User: A tyrosine sits on a loop of my target, just before a stretch of valine and glycines. The target is a YHS domain protein from an Anaerolineales bacterium, possibly just one domain of it.

Target sequence: MSQLNLANNLAVHGYDVVAYFDNTPKVGDPVLSVEHGGAVYYFANADNKQRFEANPAQFVPAYGGWCAYAMSEGKQFDIDPRSFKIVNGRLHLFYDGVGGRTIDFWNESEVDRIKKAEAVWQNN

Starting nanobody: QVQLVESGGGLVQAGGSLRLSCAASGSVSTIISTGWYRQAPGKERELVAAIFPSLDLTYYADSVKGRFTISRDNAKNTVYLQMNSLKPEDTAVYYCAATSSIGLRDYWGQGTQVTVSS

Co-folded model of the target and the binder:
């Protein structure tokens, strides 16, 4: 079974996974939550919670919520919830810290990185 | 806790070389990335080079590509910045920074001065 990137069962550091598809990362409200697939998701508003409930698979992050770049190298790195990209209709999240932003390295070779990350994730 | 101590700074003439060292102590097995930053007077701190050992990934700012090399000695828990073909515009305080996998916390060294005279 693939391990999800959770902190006390909470996904994406409590950011609203639906809001990313409106191109604005938003901190979710703990009172607006849904449990799905062993993870707890918070939402910034009731509409986003309802959108998630209607189709959770569309909004859950790729690669269990781990850094997409690190996943392409077979590693599990935590992410900065503000470092994101929608790729092929799925939320992708990235590490952003002392060593720089892995989204920048991802963008340099995205086609190859997608193939590698998909292969690693499917073999879990 | 991770502690970082930089060394190797100094005064050097343009075209010369220096090797900076960033020695790590404490919970060193938790370090996932190490970066060298620099800050010249009146300027913002900028990332110069970084290394992610487990990803086999190194990064260099455009201004230093081909002149600077970052490397790591696992036995000594030390990250090096080899600076060749130095220019006066490389003059700055150079800082080592590292991220620990525990809580993804960042740690910073005290800085070491590099001065390149023309």
């Amino acid at each position: 079974m693939s391990q999800l990137n959770l902190a006390n069962n909470l996904a994406v550091h409590g950011y609203d996974v639906v809001a990313y598809f409106d191109n604005t990362p938003k901190v979710g409200d703990p009172v607006l939550s849904v449990e799905h697939g062993g993870a707890v998701y918070y939402f910034a508003n009731a509409d986003n919670k309802q959108r998630f409930e209607a189709n959770p698979a569309q909004f859950v992050p790729a690669y269990g919520g781990w850094c997409a770049y690190a996943m392409s190298e077979g590693k599990q790195f935590d992410i900065d919830p503000r470092s994101f990209k929608i790729v092929n209709g799925r939320l992708h999240l990235f590490y952003d810290g002392v060593g720089g932003r892995t989204i920048d390295f991802w963008n340099e070779s995205e086609v190859d990185r997608i193939k590698k990350a998909e292969a690693v994730w499917q073999n879990n | 806790q991770v502690q970082l101590v930089e060394s190797g700074g100094g005064l050097v003439q343009a075209g010369g070389s220096l090797r900076l060292s960033c020695a790590a102590s404490g919970s060193v097995s938790t370090i996932i990335s190490t970066g060298w930053y620099r800050q010249a007077p009146g300027k913002e701190r900028e990332l110069v080079a970084a290394i992610f050992p487990s990803l086999d990934l190194t990064y260099y700012a455009d201004s230093v590509k081909g002149r600077f090399t970052i490397s790591r000695d696992n036995a000594k828990n030390t990250v090096y910045l080899q600076m060749n073909s130095l220019k006066p515009e490389d003059t700055a305080v150079y800082y080592c920074a590292a991220t620990s996998s525990i809580g993804l916390r960042d740690y910073w060294g005290q800085g070491t001065q590099v001065t390149v005279s023309s």

How does the binder meet that site?

Advisor: With each chain numbered sequentially, not by an antibody scheme, that residue is target Tyr95, and binder Ser33 and Thr99 hydrogen-bond to it. The binder's framework and CDR3 surround target Val98, while CDR2 reaches helices bearing target Tyr69 and Phe105. All complexes here are modeled, so structures and binding outcomes are predictions, not measurements. Each candidate is compared with the baseline, the best design so far.

User: What does valine in place of binder Leu57 do?

Advisor: This candidate is predicted to bind far more weakly. Leu57, in CDR2, rests against target Tyr69 and Phe105, and with valine there is no reliable pose. The shorter, beta-branched side chain may fall short of those rings.

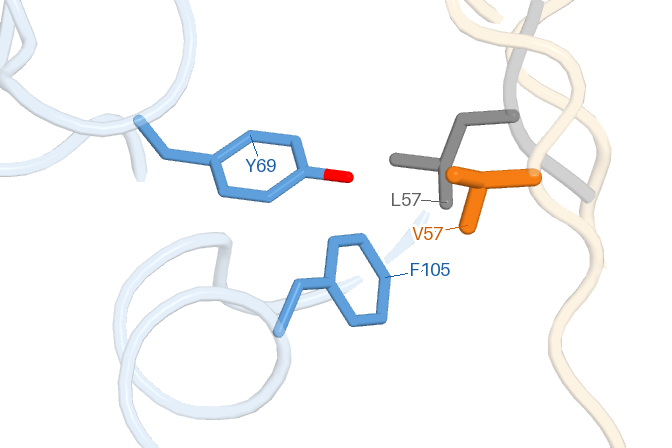
Valine (orange) in place of binder Leu57 (gray), with target Tyr69 and Phe105 (blue). These views use one predicted model apiece and draw its polar contacts as dashes; the text counts only contacts that most of the models share.

User: And tyrosine in place of Leu57?

Advisor: It underperforms in silico. The binder can't be placed with confidence, so the new contacts are unknown. A rigid ring may fit against the target's two aromatic residues less easily than leucine does.

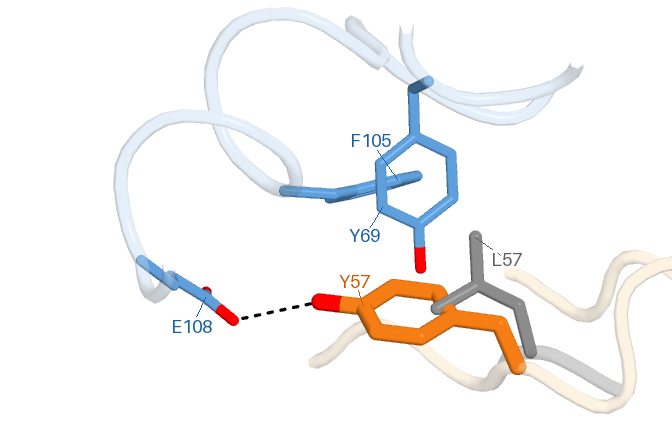
Tyrosine in place of Leu57, with target Tyr69, Phe105 and Glu108.

User: What about tyrosine in place of binder Ser54?

Advisor: That edit is computed to be unfavorable. The small CDR2 serine lies against target Lys75, whereas the tyrosine candidate has no dependable pose. There may be too little room for a ring.

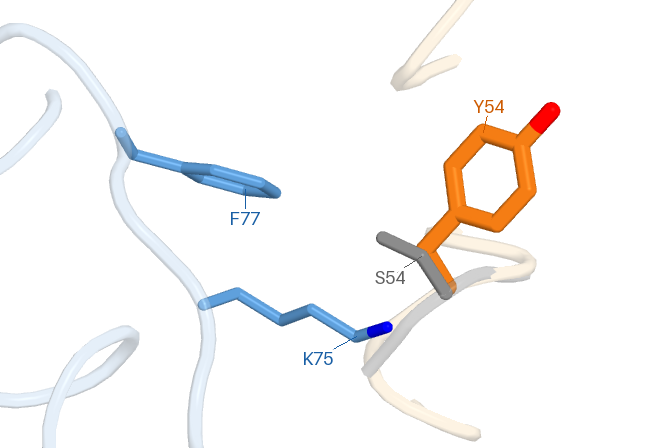
Tyrosine in place of Ser54, with target Lys75 and Phe77.

User: How does arginine in place of binder Leu57 fare?

Advisor: Predicted affinity is about unchanged, so leucine stays. Arginine keeps the contacts with target Tyr69 and Phe105, plausibly through its long hydrocarbon stem, and binder Phe52 also reaches Phe105. The charged tip forms a salt bridge with target Glu108 but sits near target Arg113, so attraction and repulsion may cancel.

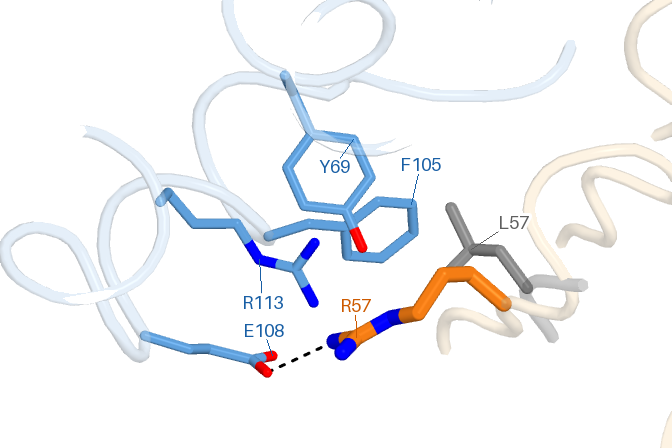
Arginine in place of Leu57, with target Tyr69, Phe105, Glu108 and Arg113.

User: What happens with phenylalanine in place of binder Ile32?

Advisor: It is expected to reduce affinity sharply. Ile32, in CDR1, only grazes target Tyr95, yet phenylalanine leaves the binding mode uncertain. So slight a contact doesn't explain the loss, though the ring might disturb the loop's shape.

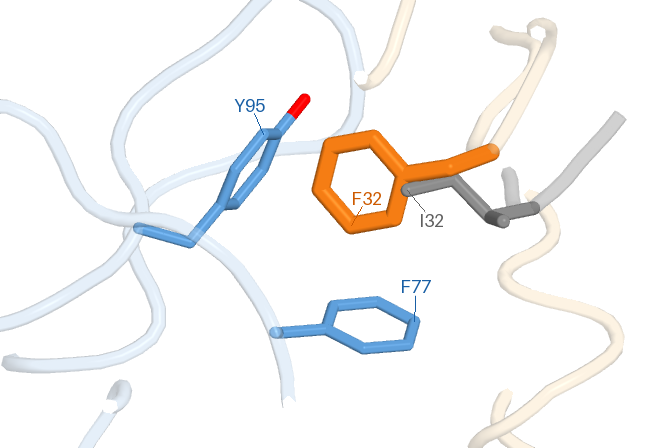
Phenylalanine in place of Ile32, with target Phe77 and Tyr95.

User: And tyrosine in place of binder Thr99?

Advisor: The candidate is predicted to bind more weakly. Thr99, in CDR3, hydrogen-bonds to target Tyr95 and touches target Val98, a double role suited to a compact residue with both a hydroxyl and a methyl group. Tyrosine yields no trustworthy pose, and probably holds its hydroxyl too far out for that bond.

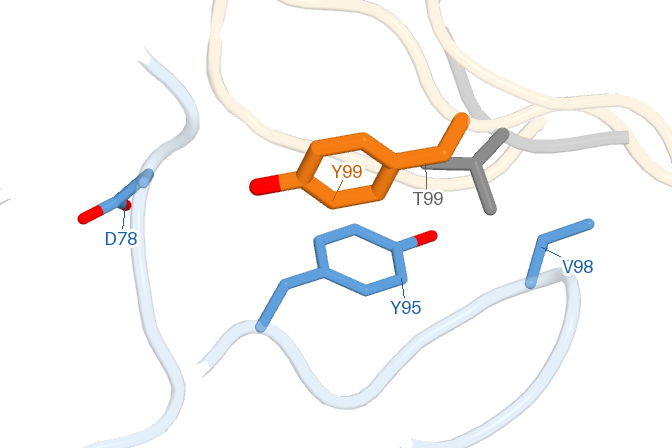
Tyrosine in place of Thr99, with target Asp78, Tyr95 and Val98.

User: What comes of alanine in place of binder Leu55?

Advisor: It underperforms badly in silico. This CDR2 leucine nestles among target Tyr69, Ala70, Glu73, Lys75 and Phe77, where even the charged residues offer nonpolar stems. With alanine no convincing complex emerges, presumably because a methyl group leaves much of that space empty.

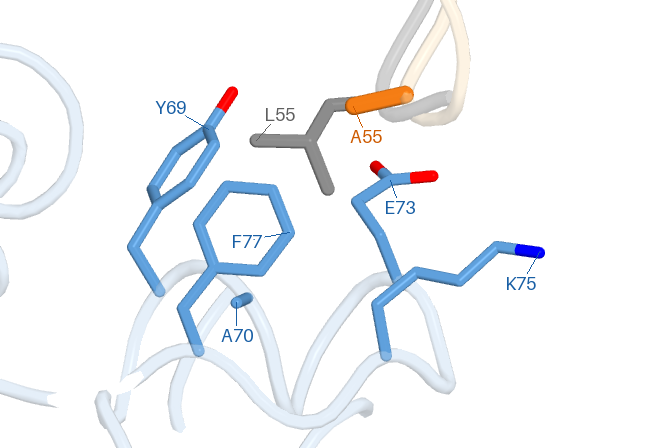
Alanine in place of Leu55, laid onto the earlier design's pose, with target Tyr69, Ala70, Glu73, Lys75 and Phe77.

User: How about phenylalanine in place of binder Leu104?

Advisor: This edit is expected to enhance affinity, and the candidate becomes the baseline. Leu104, in CDR3, leans on target Asp78. Phenylalanine keeps that contact and extends to target Phe77, so added aromatic packing is a likely reason.

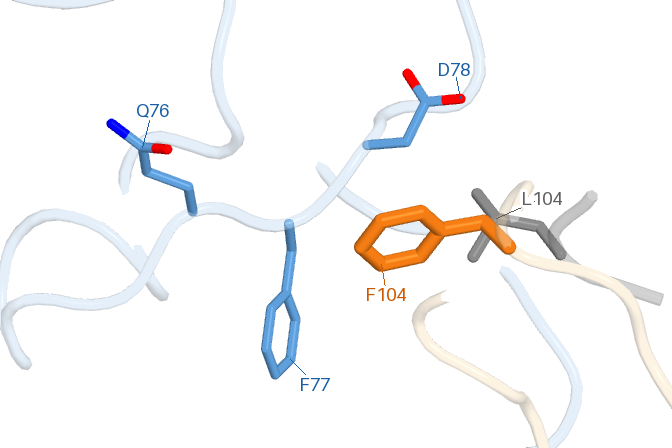
Phenylalanine in place of Leu104, with target Gln76, Phe77 and Asp78.

User: Then what does asparagine in place of that Phe104 do?

Advisor: It is computed to be unfavorable, and the baseline keeps phenylalanine. Asparagine stays against target Asp78 and hydrogen-bonds to it, but gives up target Phe77. In this setting the polar bond apparently doesn't repay the lost ring contact.

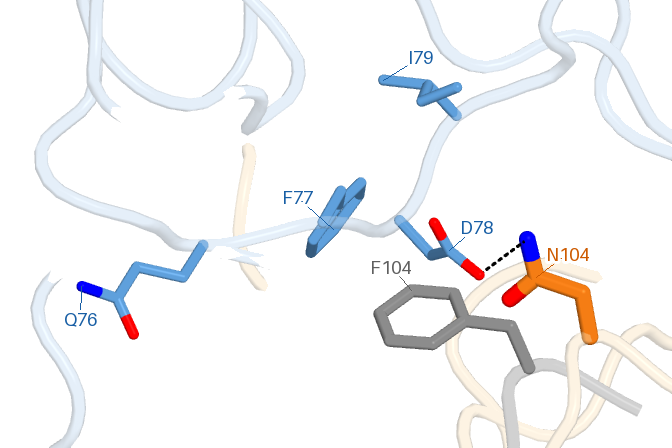
Asparagine in place of Phe104, with target Gln76, Phe77, Asp78 and Ile79.

User: And tryptophan in place of binder Tyr59?

Advisor: The candidate roughly matches the baseline in silico and isn't carried forward. Either ring at this CDR2 position lies against target Phe105, and the larger one finds no additional partner.

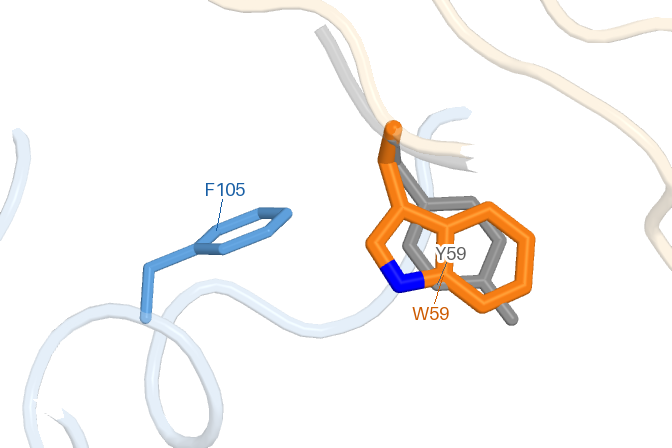
Tryptophan in place of Tyr59, with target Phe105.

User: What about aspartate in place of binder Leu57?

Advisor: Much weaker binding is predicted. Aspartate leaves target Tyr69 and Phe105 for a salt bridge with target Lys75. Nearby, binder Leu55 loses target Tyr69, and binder Ser54 loses Lys75. Binder Ile32 shifts from target Phe77 to Tyr95, and binder Thr99 gains a hydrogen bond to the backbone of target Val98. The new polar contacts seem a poor trade for covering the aromatic patch.

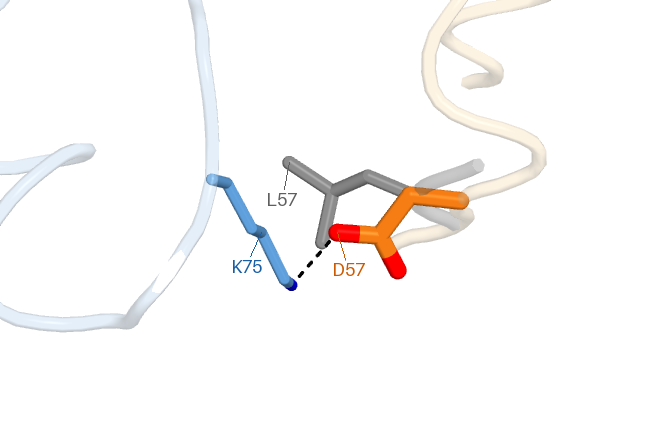
Aspartate in place of Leu57, with the old binder laid onto the new pose beside target Lys75.

User: How does aspartate in place of binder Ser33 fare?

Advisor: It outperforms the baseline in silico and is carried forward with Phe104. Like serine, this CDR1 aspartate hydrogen-bonds to target Tyr95, but it also fits against target Tyr95, Val98 and Gly99 and bonds to the Gly99 backbone. Glycine leaves its backbone amide accessible, which probably suits a carboxylate.

Elsewhere, the backbone of binder Asp56 gains a hydrogen bond to target Glu73, binder Thr99 gains one to the target's Val98 backbone, and binder Ile32 settles against target Tyr95. Binder Ser54 loses its packing with target Lys75, as does binder Phe104 with target Phe77.

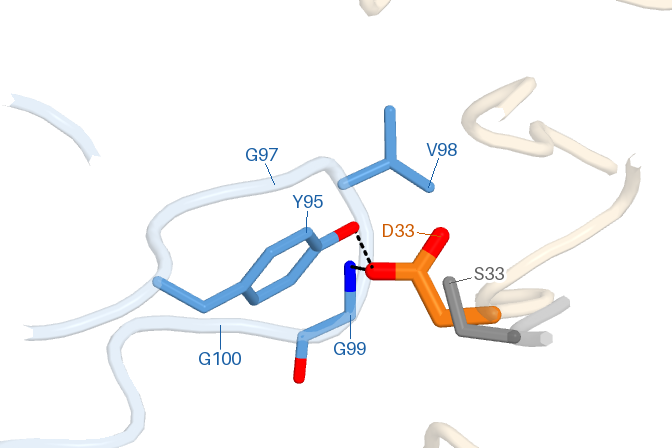
Aspartate in place of Ser33, with target Tyr95 and Gly97 through Gly100.

User: With Asp33 present, what does asparagine in place of binder Phe104 do?

Advisor: Now it is computed to be favorable, and Asn104 joins the baseline. Phenylalanine here contacts target Asp78 and Tyr95, while asparagine merely brushes those two and target Ile79. The contacts don't explain the gain, though with the Phe77 contact already gone, removing the ring may cost less. The same edit can have opposite effects depending on the rest of the binder.

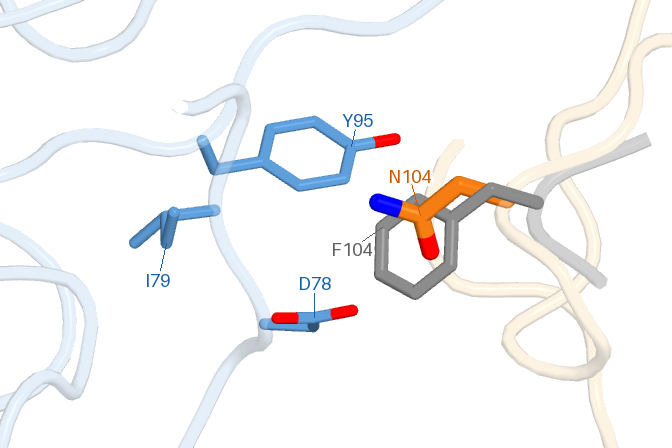
Asparagine in place of Phe104, with target Asp78, Ile79 and Tyr95.

User: And isoleucine in place of binder Ser54?

Advisor: A large drop in affinity is expected. Serine now only skims target Lys75 and Phe77, yet isoleucine leaves the binder without a well-defined placement. Together with the tyrosine result, this suggests that the position needs a small residue, for space or for loop shape.

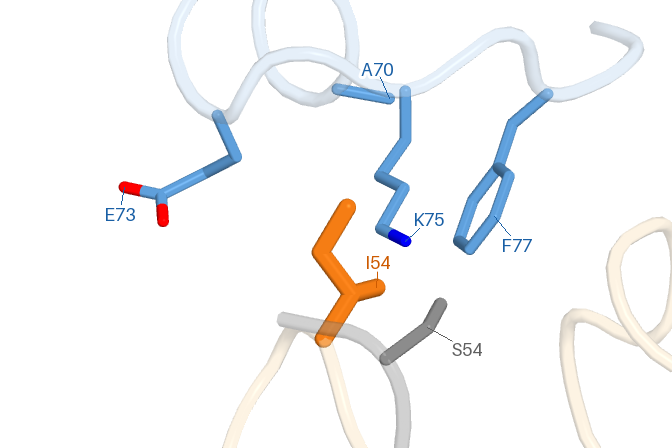
Isoleucine in place of Ser54, with target Ala70, Glu73, Lys75 and Phe77.

User: What happens with asparagine in place of binder Asp33?

Advisor: This candidate is predicted to bind far more weakly. Asparagine keeps the hydrogen bond to target Tyr95 and still touches target Gly99, but loses the Gly99 backbone bond and the close fit against target Tyr95 and Val98. The bonds from binder Asp56 to target Glu73 and from binder Thr99 to Val98 also go, although binder Trp108 now meets Val98. Since the two side chains are nearly the same size, aspartate's charge or its second acceptor oxygen probably makes the difference.

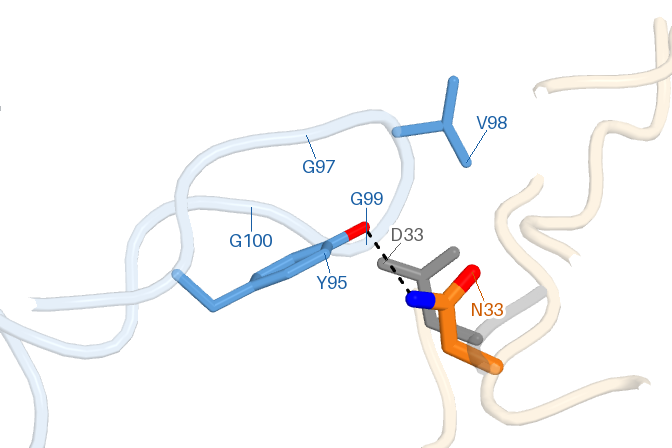
Asparagine in place of Asp33, with target Tyr95 and Gly97 through Gly100.

User: How about arginine in place of binder Phe52?

Advisor: The edit is computed to be strongly unfavorable. Phe52, in CDR2, lies against target Tyr95 and Gly99, and the arginine candidate's pose is unresolved. A flexible, charged chain is probably a poor substitute for a flat nonpolar face there.

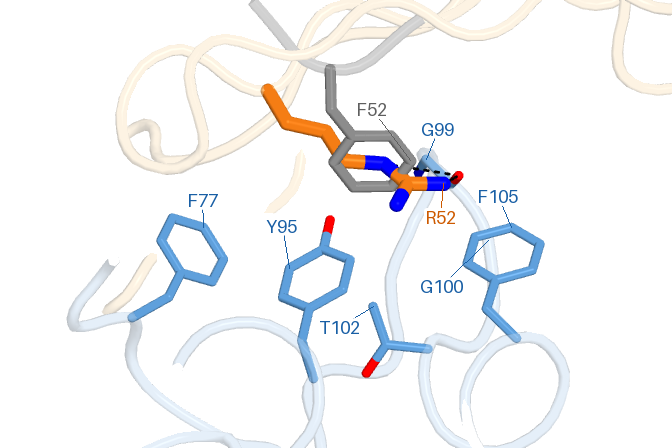
Arginine in place of Phe52, with target Phe77, Tyr95, Gly99, Gly100, Thr102 and Phe105.

User: And lysine in place of binder Asn104?

Advisor: Expected affinity is about the same, so asparagine stays. It has only glancing contact with target Asp78, Ile79 and Tyr95, and lysine finds no lasting partner, not even the oppositely charged Asp78. Neither seems to contribute much directly.

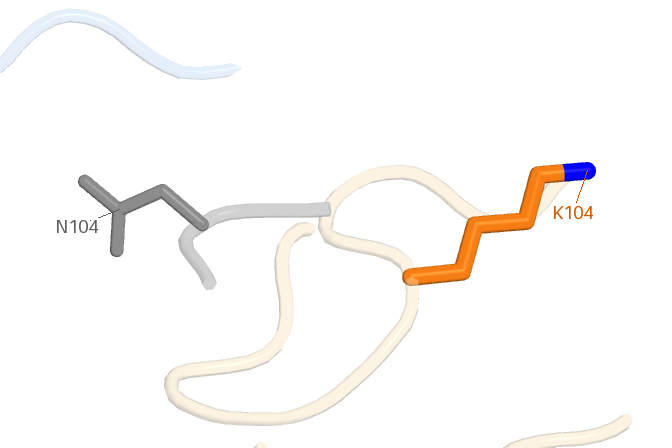
Lysine in place of Asn104, with the old binder laid onto the new pose and no target residue close enough to draw.

User: Which design comes out best overall?

Advisor: It has aspartate in place of Ser33 and asparagine in place of Leu104. It is predicted to bind far more tightly than the starting nanobody, with a confidently modeled interface.

Final sequence: QVQLVESGGGLVQAGGSLRLSCAASGSVSTIIDTGWYRQAPGKERELVAAIFPSLDLTYYADSVKGRFTISRDNAKNTVYLQMNSLKPEDTAVYYCAATSSIGNRDYWGQGTQVTVSS

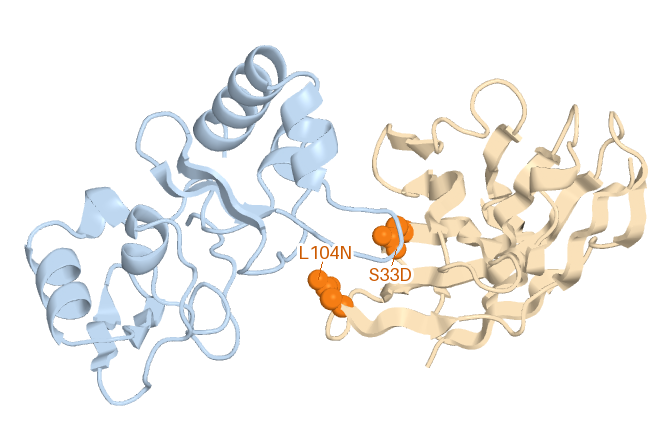
The whole final complex, with the target pale blue, the binder pale orange, and the changed side chains, Asp33 and Asn104, as orange spheres.

User: So what does this target want from a binder?

Advisor: At the target loop from Tyr95 to Gly99, the predictions favor compact hydrogen-bonding side chains beside a nonpolar ring. Binder Asp33 and Thr99 each bond to both the tyrosine and the loop's backbone, while binder Phe52 supplies the ring. Binder Tyr37, Ala50, Ala97 and Asp106 also contact this loop, but no edit tests them.

Toward the target's helices, they favor leucine at binder position 55, a chain with enough nonpolar reach at 57 to cover target Tyr69 and Phe105, and either tyrosine or tryptophan at binder position 59. Once Asp33 is present, they prefer a polar residue to phenylalanine at binder position 104.

In the binder, the predictions argue against adding bulk at 32, 54 or 99, shrinking Leu55, putting valine, tyrosine or aspartate at 57, placing arginine at 52, or exchanging the Asp33 carboxylate for an amide.